A binder for this site on the DUF3558 domain-containing protein from Mycobacteroides faced a mixed chemical problem: covering nonpolar patches while accommodating the acidic side chains and exposed backbone among them.

Target sequence: MAYTAEEIRSWGVDPSKVEDTATRGLEYRGCVWTADGWAIEQGVINNPISDYLNTPVYPGSRAEKIGGLDGVVYQSPATGDSMCTAALPSQQATVHVIVSIYNEKRGRKAAPDLCAKAVEVATFVATKLPK

Starting minibinder, 69 residues: NFDVKIEGNLVTIYFKKTGETFNVPKSDLLAKVHEYYKKDDEDPTMDNLLLWRAFVGVHEYVLIMELKQ

Structure prediction before any mutation:
Amino acid sequence: MAYTAEEIRSWGVDPSKVEDTATRGLEYRGCVWTADGWAIEQGVINNPISDYLNTPVYPGSRAEKIGGLDGVVYQSPATGDSMCTAALPSQQATVHVIVSIYNEKRGRKAAPDLCAKAVEVATFVATKLPK
Amino acid sequence: NFDVKIEGNLVTIYFKKTGETFNVPKSDLLAKVHEYYKKDDEDPTMDNLLLWRAFVGVHEYVLIMELKQ
């Protein structure tokens, strides 16, 4: 993880509550940090960003300029309004920032607007990506 | 935290943290997403959160890969 505790805390999540989300077989690496009933995950998957736009997998996905990059914002039918992802291209891979609610009672109260938060954190993440 | 193998219609997910193995047909992945969302909601441990996220990720990955074929 390339982020300081202060950077993670500024996202609104607890830097001490972190887990590795790396998934071998999908060529995915990432971490998830939690807050009260909601979470932010930041990961990288070896799929091109075009996989996330204009696809029936994410029917409402939209192109959006994020931190000067040609990003995508999407929600999944599988999770509905409990998750929103802001994705950035990095070389031939996709960098995800995923904001989710994992507890309906506490998370719905505590969580920010999921898509807005995803874009905010992705804007920061864009400053860390290789040129 | 996860090893995933996809063989035909069967997905094998190994959760390294706990040693649990899940053998899930592709058609059942969405049901697993809902199951673990409910478990995580009822008992919000980090393990349940990780499993919910893994099933979401695997389900969506499978859908993406199938469209590219």
């Amino acid at each position: 993880m390339a982020y300081t505790a202060e950077e993670i805390r500024s996202w609104g999540v607890d830097p001490s509550k972190v887990e590795d989300t790396a998934t071998r077989g999908l060529e995915y690496r990432g971490c998830v940090w939690t807050a009260d009933g909601w979470a932010i995950e930041q990961g990288v998957i070896n799929n091109p960003i075009s996989d996330y736009l204009n696809t029936p997998v994410y029917p409402g996905s939209r192109a959006e300029k994020i931190g000067g990059l040609d990003g995508v914002v999407y929600q999944s039918p599988a999770t509905g309004d409990s998750m929103c992802t802001a994705a950035l291209p990095s070389q031939q891979a996709t960098v995800h920032v995923i904001v989710s609610i994992y507890n309906e009672k506490r998370g719905r109260k505590a969580a920010p607007d999921l898509c807005a938060k995803a874009v905010e954190v992705a804007t920061f993440v864009a400053t860390k990506l290789p040129k | 935290n996860f090893d995933v193998k996809i063989e035909g219609n069967l997905v094998t997910i190994y959760f390294k943290k706990t040693g649990e193995t899940f053998n899930v047909p592709k058609s059942d992945l969405l049901a697993k997403v809902h199951e673990y969302y409910k478990k995580d909601d009822e008992d919000p441990t980090m393990d349940n959160l990780l499993l919910w996220r893994a099933f979401v990720g695997v389900h969506e990955y499978v859908l993406i890969m199938e469209l590219k074929q």

All structures and binding outcomes here were predicted, and none was measured.

The binder's first strand paired with the backbone of a target loop, its first helix reached target Tyr102 and Glu104, and its second helix ran across the site to target Asp51. Each mutant was built on the incumbent, the best design so far, and compared with it. Residues belong to the binder unless marked as the target's.

## Asp41 to Asn

Asp41 to Asn, in the first helix, was predicted to strengthen binding. Both residues hydrogen-bonded to target Asn103 and Glu104, and Trp52 gained contact with target Ile101. The neutral amide probably relieved repulsion from target Glu104 while preserving shape. This mutant became the incumbent.

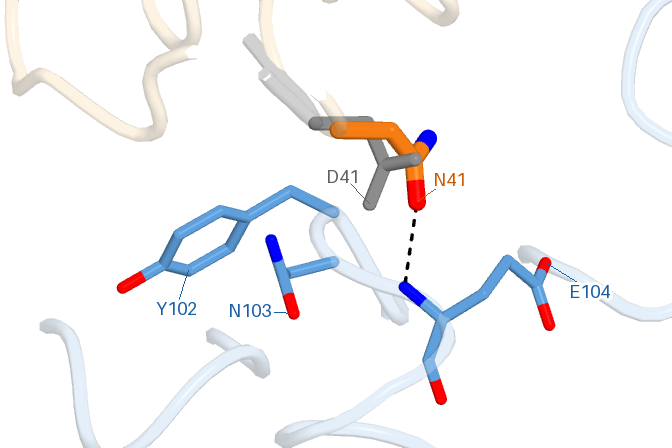
Asp41 to Asn beside target Tyr102, Asn103 and Glu104, with the old side chain gray, the new one orange and target residues blue. The close-ups each come from a single predicted structure, whose polar contacts are dashed; the description keeps to bonds found in a majority of the models.

## Met46 to Lys

Met46 to Lys, in the second helix, was expected to hurt. Methionine lay against target Glu19 and Thr34; lysine kept only the glutamate contact and formed no salt bridge. It apparently gave up packing without a compensating charge pair.

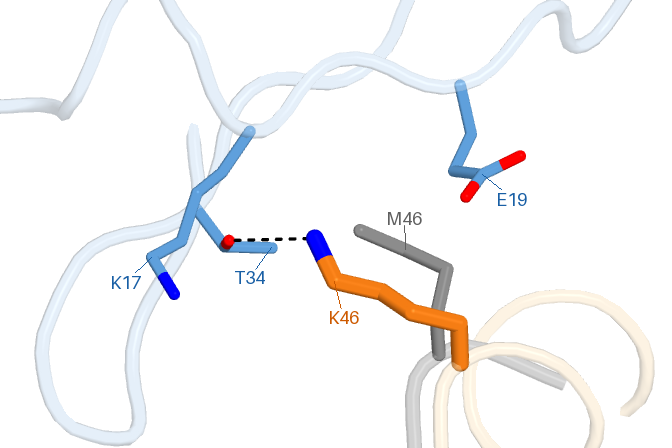
Met46 to Lys near target Lys17, Glu19 and Thr34.

## Val4 to Met, Leu49 to Ser

Together, Val4 to Met and Leu49 to Ser weakened predicted binding. Methionine kept the strand's backbone hydrogen bond but traded target Thr23 for Gly25. In the second helix, the small serine hardly reached target Tyr102, which leucine had covered. Either change could have been responsible.

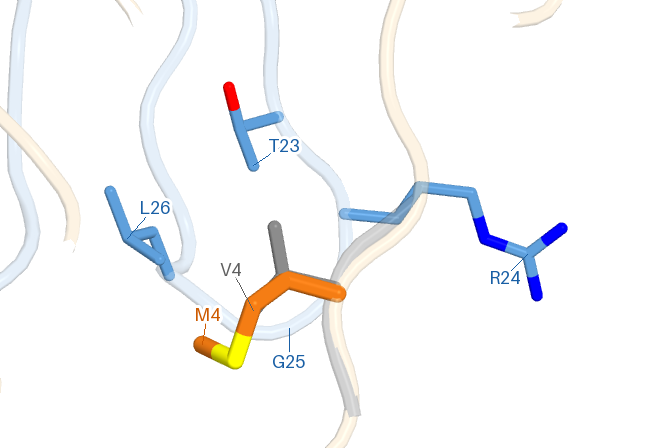
Val4 to Met beside target Thr23, Arg24, Gly25 and Leu26.

## Asp40 to Trp

Asp40 to Trp was expected to hurt badly. The ring kept this first-helix position against target Tyr102 and added target Asn103, but Asn41 lost its backbone hydrogen bond there and Tyr37 left target Ser82. The extra bulk may have displaced its neighbours.

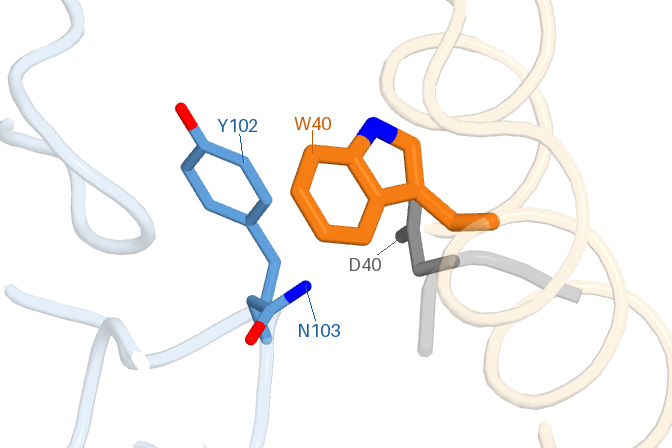
Asp40 to Trp with target Tyr102 and Asn103.

## Lys68 to Asn

Weaker binding was predicted for Lys68 to Asn, at the end of the second helix. Packing and a salt bridge with target Asp51 gave way to a hydrogen bond, suggesting that lysine's reach and charge both suited this acid.

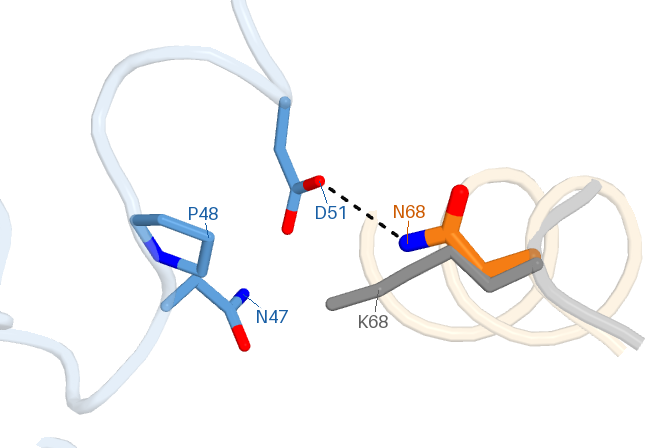
Lys68 to Asn near target Asn47, Pro48 and Asp51.

## Val56 to Asn, Val58 to Glu

Val56 to Asn with Val58 to Glu, both in the second helix, was predicted to weaken binding greatly. Val56 had rested on target Thr79 and Met83, while Val58 grazed target Leu26. The mutant could not be placed reliably, so its contacts were unknown. Polar groups were plausibly costly against these largely nonpolar surfaces.

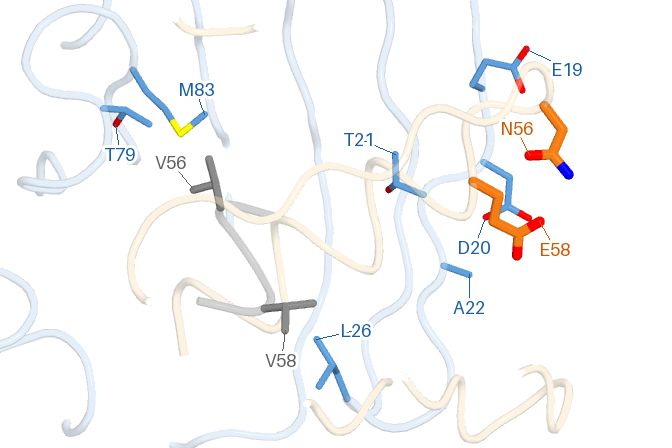
Val56 to Asn and Val58 to Glu, overlaid on the incumbent's pose, with target residues including Leu26, Thr79 and Met83.

## Leu50 to Tyr, Lys68 to Asp

Combining Leu50 to Tyr with Lys68 to Asp was expected to hurt severely. Tyrosine, like leucine, met target Glu19 from the second helix. Aspartate, however, replaced the salt bridge to target Asp51 with neighbouring negative charges. That repulsion was a likely contributor, though it was not tested alone.

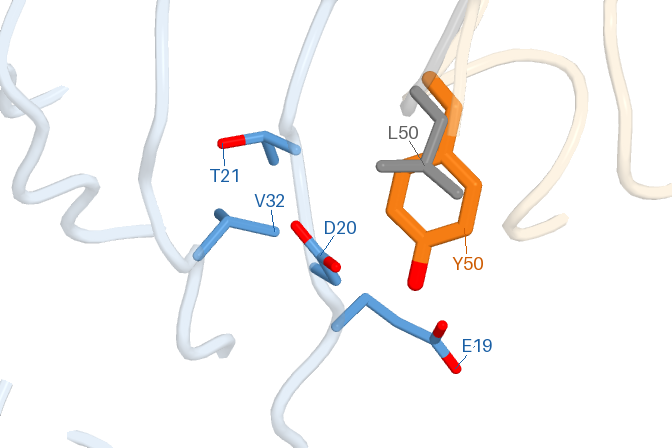
Leu50 to Tyr beside target Glu19, Asp20, Thr21 and Val32.

## Val58 to Tyr, Lys68 to Asn

Predicted binding weakened with Val58 to Tyr and Lys68 to Asn. The tyrosine hydrogen-bonded to target Thr23 and leaned on target Leu26, but the salt bridge to target Asp51 was again lost. The new contacts evidently did not offset a mutation already unfavorable alone.

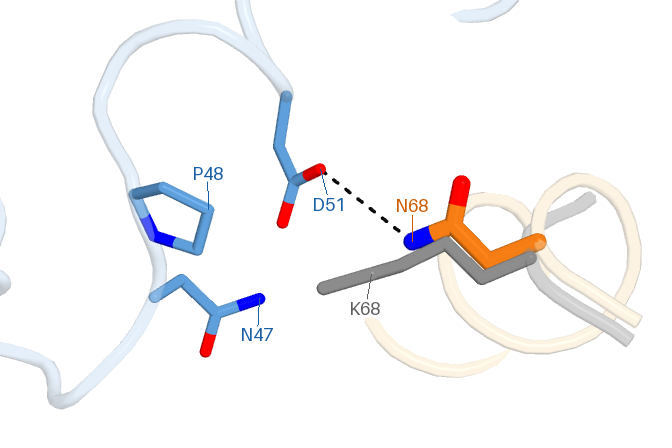
Lys68 to Asn with target Asn47, Pro48 and Asp51.

## Arg53 to Phe, Lys68 to Arg

Arg53 to Phe plus Lys68 to Arg was predicted to weaken binding sharply. Arg68 preserved the bridge to target Asp51. Phenylalanine, in the second helix, reached target Val32 and Met83 but could not replace the salt bridge to target Glu41. Leaving that acid without its partner seemed the likelier cost.

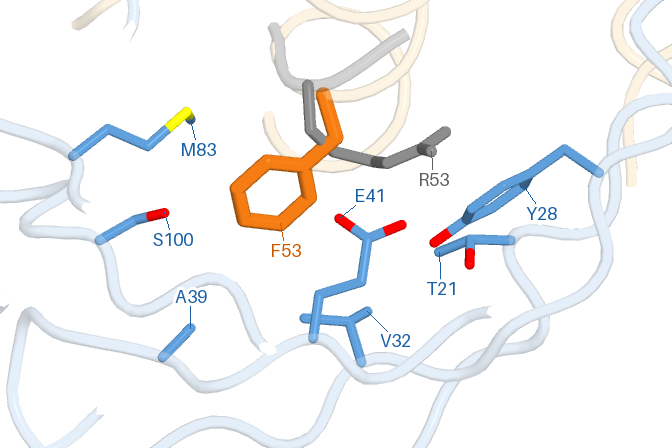
Arg53 to Phe among target residues including Thr21, Val32, Glu41 and Met83.

## Val4 to Phe, Glu60 to Asp

Val4 to Phe and Glu60 to Asp were together expected to hurt. Like methionine earlier, phenylalanine exchanged target Thr23 for Gly25, hinting that compact valine fitted this loop better. Asp60, in the second helix, retained hydrogen bonds to target Tyr58 and Ser76, but its shorter reach may also have mattered.

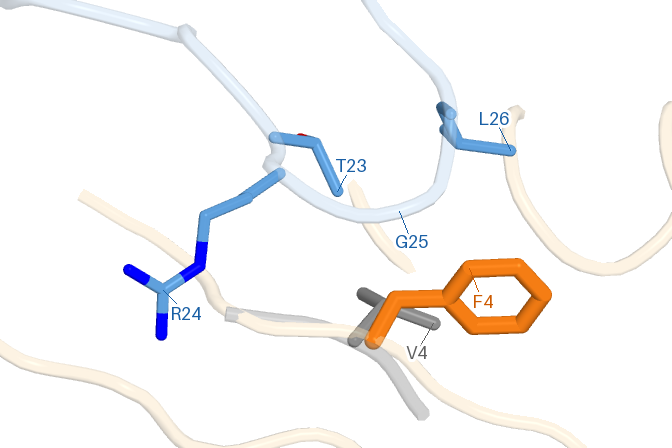
Val4 to Phe beside target Thr23, Arg24, Gly25 and Leu26.

## Val33 to Ala

Val33 to Ala, in the first helix, was predicted to weaken binding. Valine only brushed target Ala78 and Thr79, and alanine made no consistent contact. Val56 also lost target Met83, so Val33 may have supported the interface indirectly.

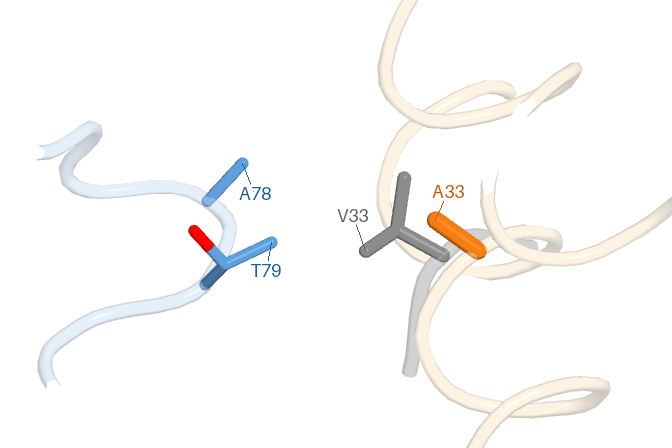
Val33 to Ala near target Ala78 and Thr79.

## Thr12 to Ser, Glu60 to Asp

Weaker binding was expected from Thr12 to Ser with Glu60 to Asp. Position 12, in the second strand, had no lasting target contact in either form, and Asp60 still hydrogen-bonded to target Tyr58 and Ser76. The contacts did not explain this result.

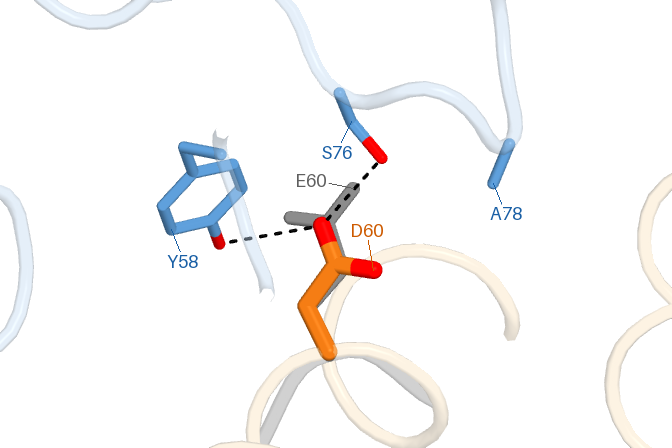
Glu60 to Asp with target Tyr58, Ser76 and Ala78.

## Asn1 to Tyr, Leu50 to Phe

Asn1 to Tyr with Leu50 to Phe was expected to hurt considerably. At the amino terminus, tyrosine lost asparagine's hydrogen bonds to target Glu19 and Asp20. Phe50 added target Val32, while Lys17 lost its salt bridge to target Glu19. That bridge had also vanished in the Tyr50 mutant, so a ring here may have crowded the region.

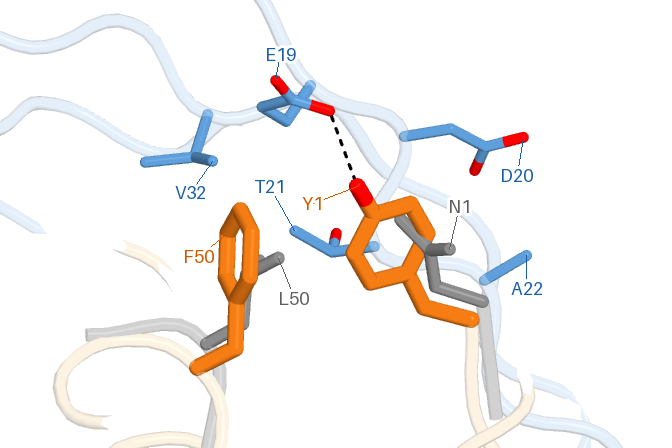
Asn1 to Tyr and Leu50 to Phe near target Glu19 through Ala22 and Val32.

## Val58 to Met, Leu63 to Phe

Much weaker binding was predicted for Val58 to Met with Leu63 to Phe. Both gained contact, Met58 with target Leu26 and Phe63 with target Pro56. Yet the binder shifted, and its first helix lost contacts with target Tyr102 and Glu104. Added bulk on the second helix may have forced that movement.

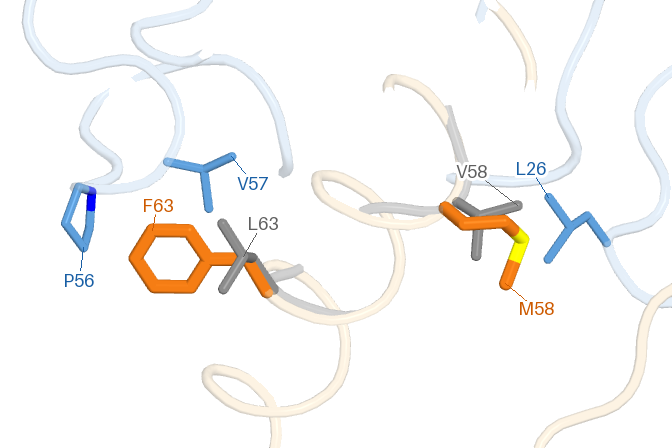
Leu63 to Phe and Val58 to Met beside target Leu26, Pro56 and Val57.

## Val4 to Asp, Lys68 to Trp

Val4 to Asp plus Lys68 to Trp was expected to hurt greatly. No trustworthy binding arrangement emerged. Judging from the incumbent, the pair put a charge beside nonpolar target Leu26 and removed the partner of target Asp51, both plausible penalties.

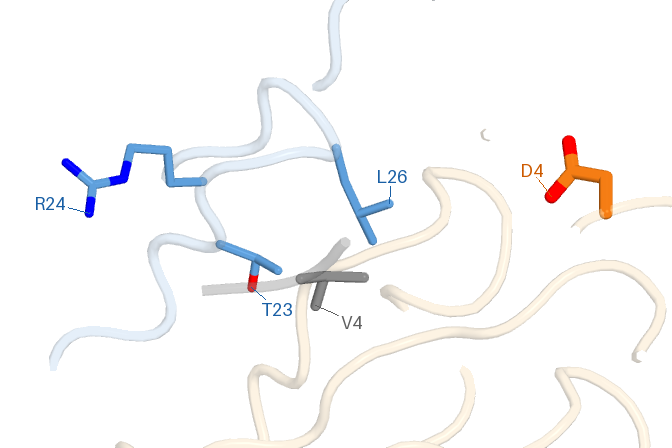
Val4 to Asp, overlaid on the incumbent's pose, with target Thr23, Arg24 and Leu26.

## Asn1 to Met, Tyr37 to Lys

Asn1 to Met with Tyr37 to Lys was predicted to strengthen binding. Met1 gave up hydrogen bonds to target Glu19 and Asp20, kept its backbone pairing and added packing against target Thr21. In the first helix, Lys37 lost tyrosine's contact with target Tyr102 but retained hydrogen bonds to target Ser82 and Ile101 and formed a salt bridge with target Glu104. That charge pair probably helped, although neither mutation was tested alone. Both were carried into the new incumbent.

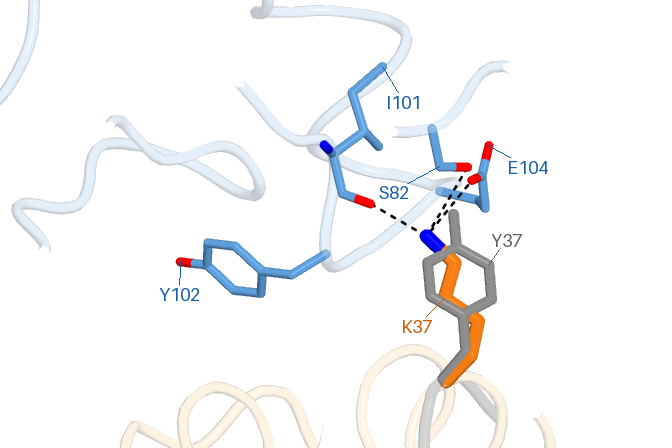
Tyr37 to Lys among target Ser82, Ile101, Tyr102 and Glu104.

## Met1 to Arg, Arg53 to Ala

Predicted binding weakened steeply with Met1 to Arg and Arg53 to Ala. Both positions lost contact with target Thr21, and alanine had neither the length nor the charge to pair with target Glu41. This again suggested that the Arg53 bridge mattered.

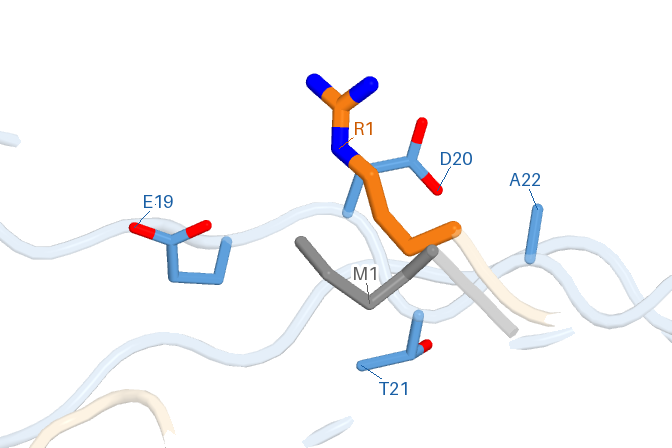
Met1 to Arg beside target Glu19, Asp20, Thr21 and Ala22.

## Arg53 to Val, Ile64 to Phe

Arg53 to Val with Ile64 to Phe was expected to hurt badly. Phe64 added target Tyr58 to isoleucine's contacts, but the bridge to target Glu41 disappeared, as did Val4's backbone hydrogen bond to target Arg24. Lost charge, added bulk or both could have unsettled the fit.

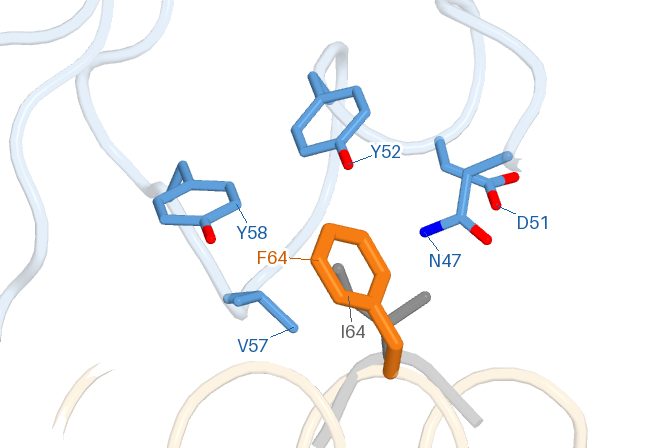
Ile64 to Phe with target Asn47, Asp51, Tyr52, Val57 and Tyr58.

## Met46 to Ile

Met46 to Ile left predicted binding essentially unchanged, and the incumbent stayed. Isoleucine kept target Glu19 and lost target Thr34, just as lysine had. Lysine's earlier penalty therefore probably owed more to its charge than to that missing contact.

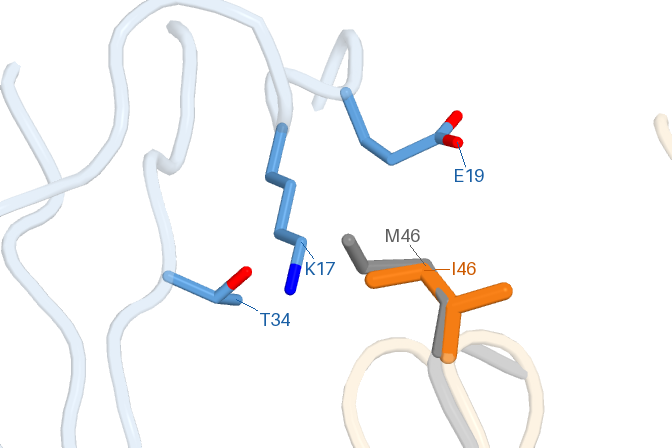
Met46 to Ile near target Lys17, Glu19 and Thr34.

## The final design and the target's preferences

The best design carried Asn1 to Met, Tyr37 to Lys and Asp41 to Asn, and was predicted to bind far more strongly than the start.

Final sequence: MFDVKIEGNLVTIYFKKTGETFNVPKSDLLAKVHEYKKKDNEDPTMDNLLLWRAFVGVHEYVLIMELKQ

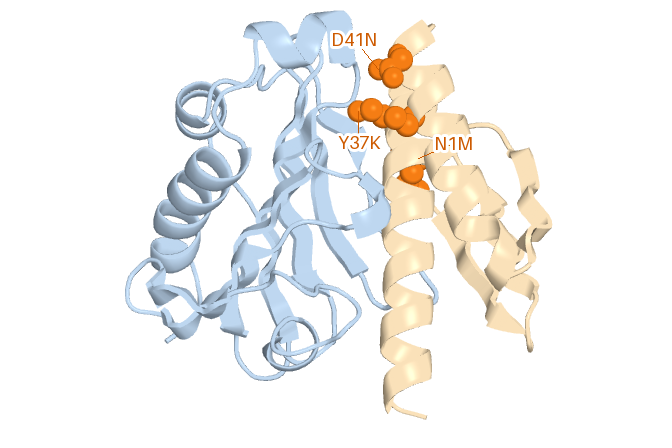
The final complex, with the target pale blue, the binder pale orange and the mutated side chains Met1, Lys37 and Asn41 as orange spheres.

The predictions favored long, positive side chains facing particular target acids: Lys37 at target Glu104, Arg53 at target Glu41 and Lys68 at target Asp51, though only Lys68 was mutated in isolation. They also preferred neutral Asn41 to an acid beside target Glu104. A nearby acid did not always call for a base, since position 46 fared better with methionine or isoleucine than with lysine.

Elsewhere, the favored designs paired their first strand with the backbone of target Ala22 and Arg24 and kept aliphatic residues at positions 4, 33, 49, 50, 56, 63 and 64. Trp52, never mutated, lay against target Met83 and Tyr102, and Glu60 hydrogen-bonded to target Tyr58 and Ser76.

The predictions disfavored tryptophan at 40 and, with the uncertainty of paired mutations, an acid at 68, polar replacements at 4, 49 or 56, and aromatic rings at 4, 50, 53, 63 or 64. Larger side chains often gained a local contact while the binder lost others across the interface.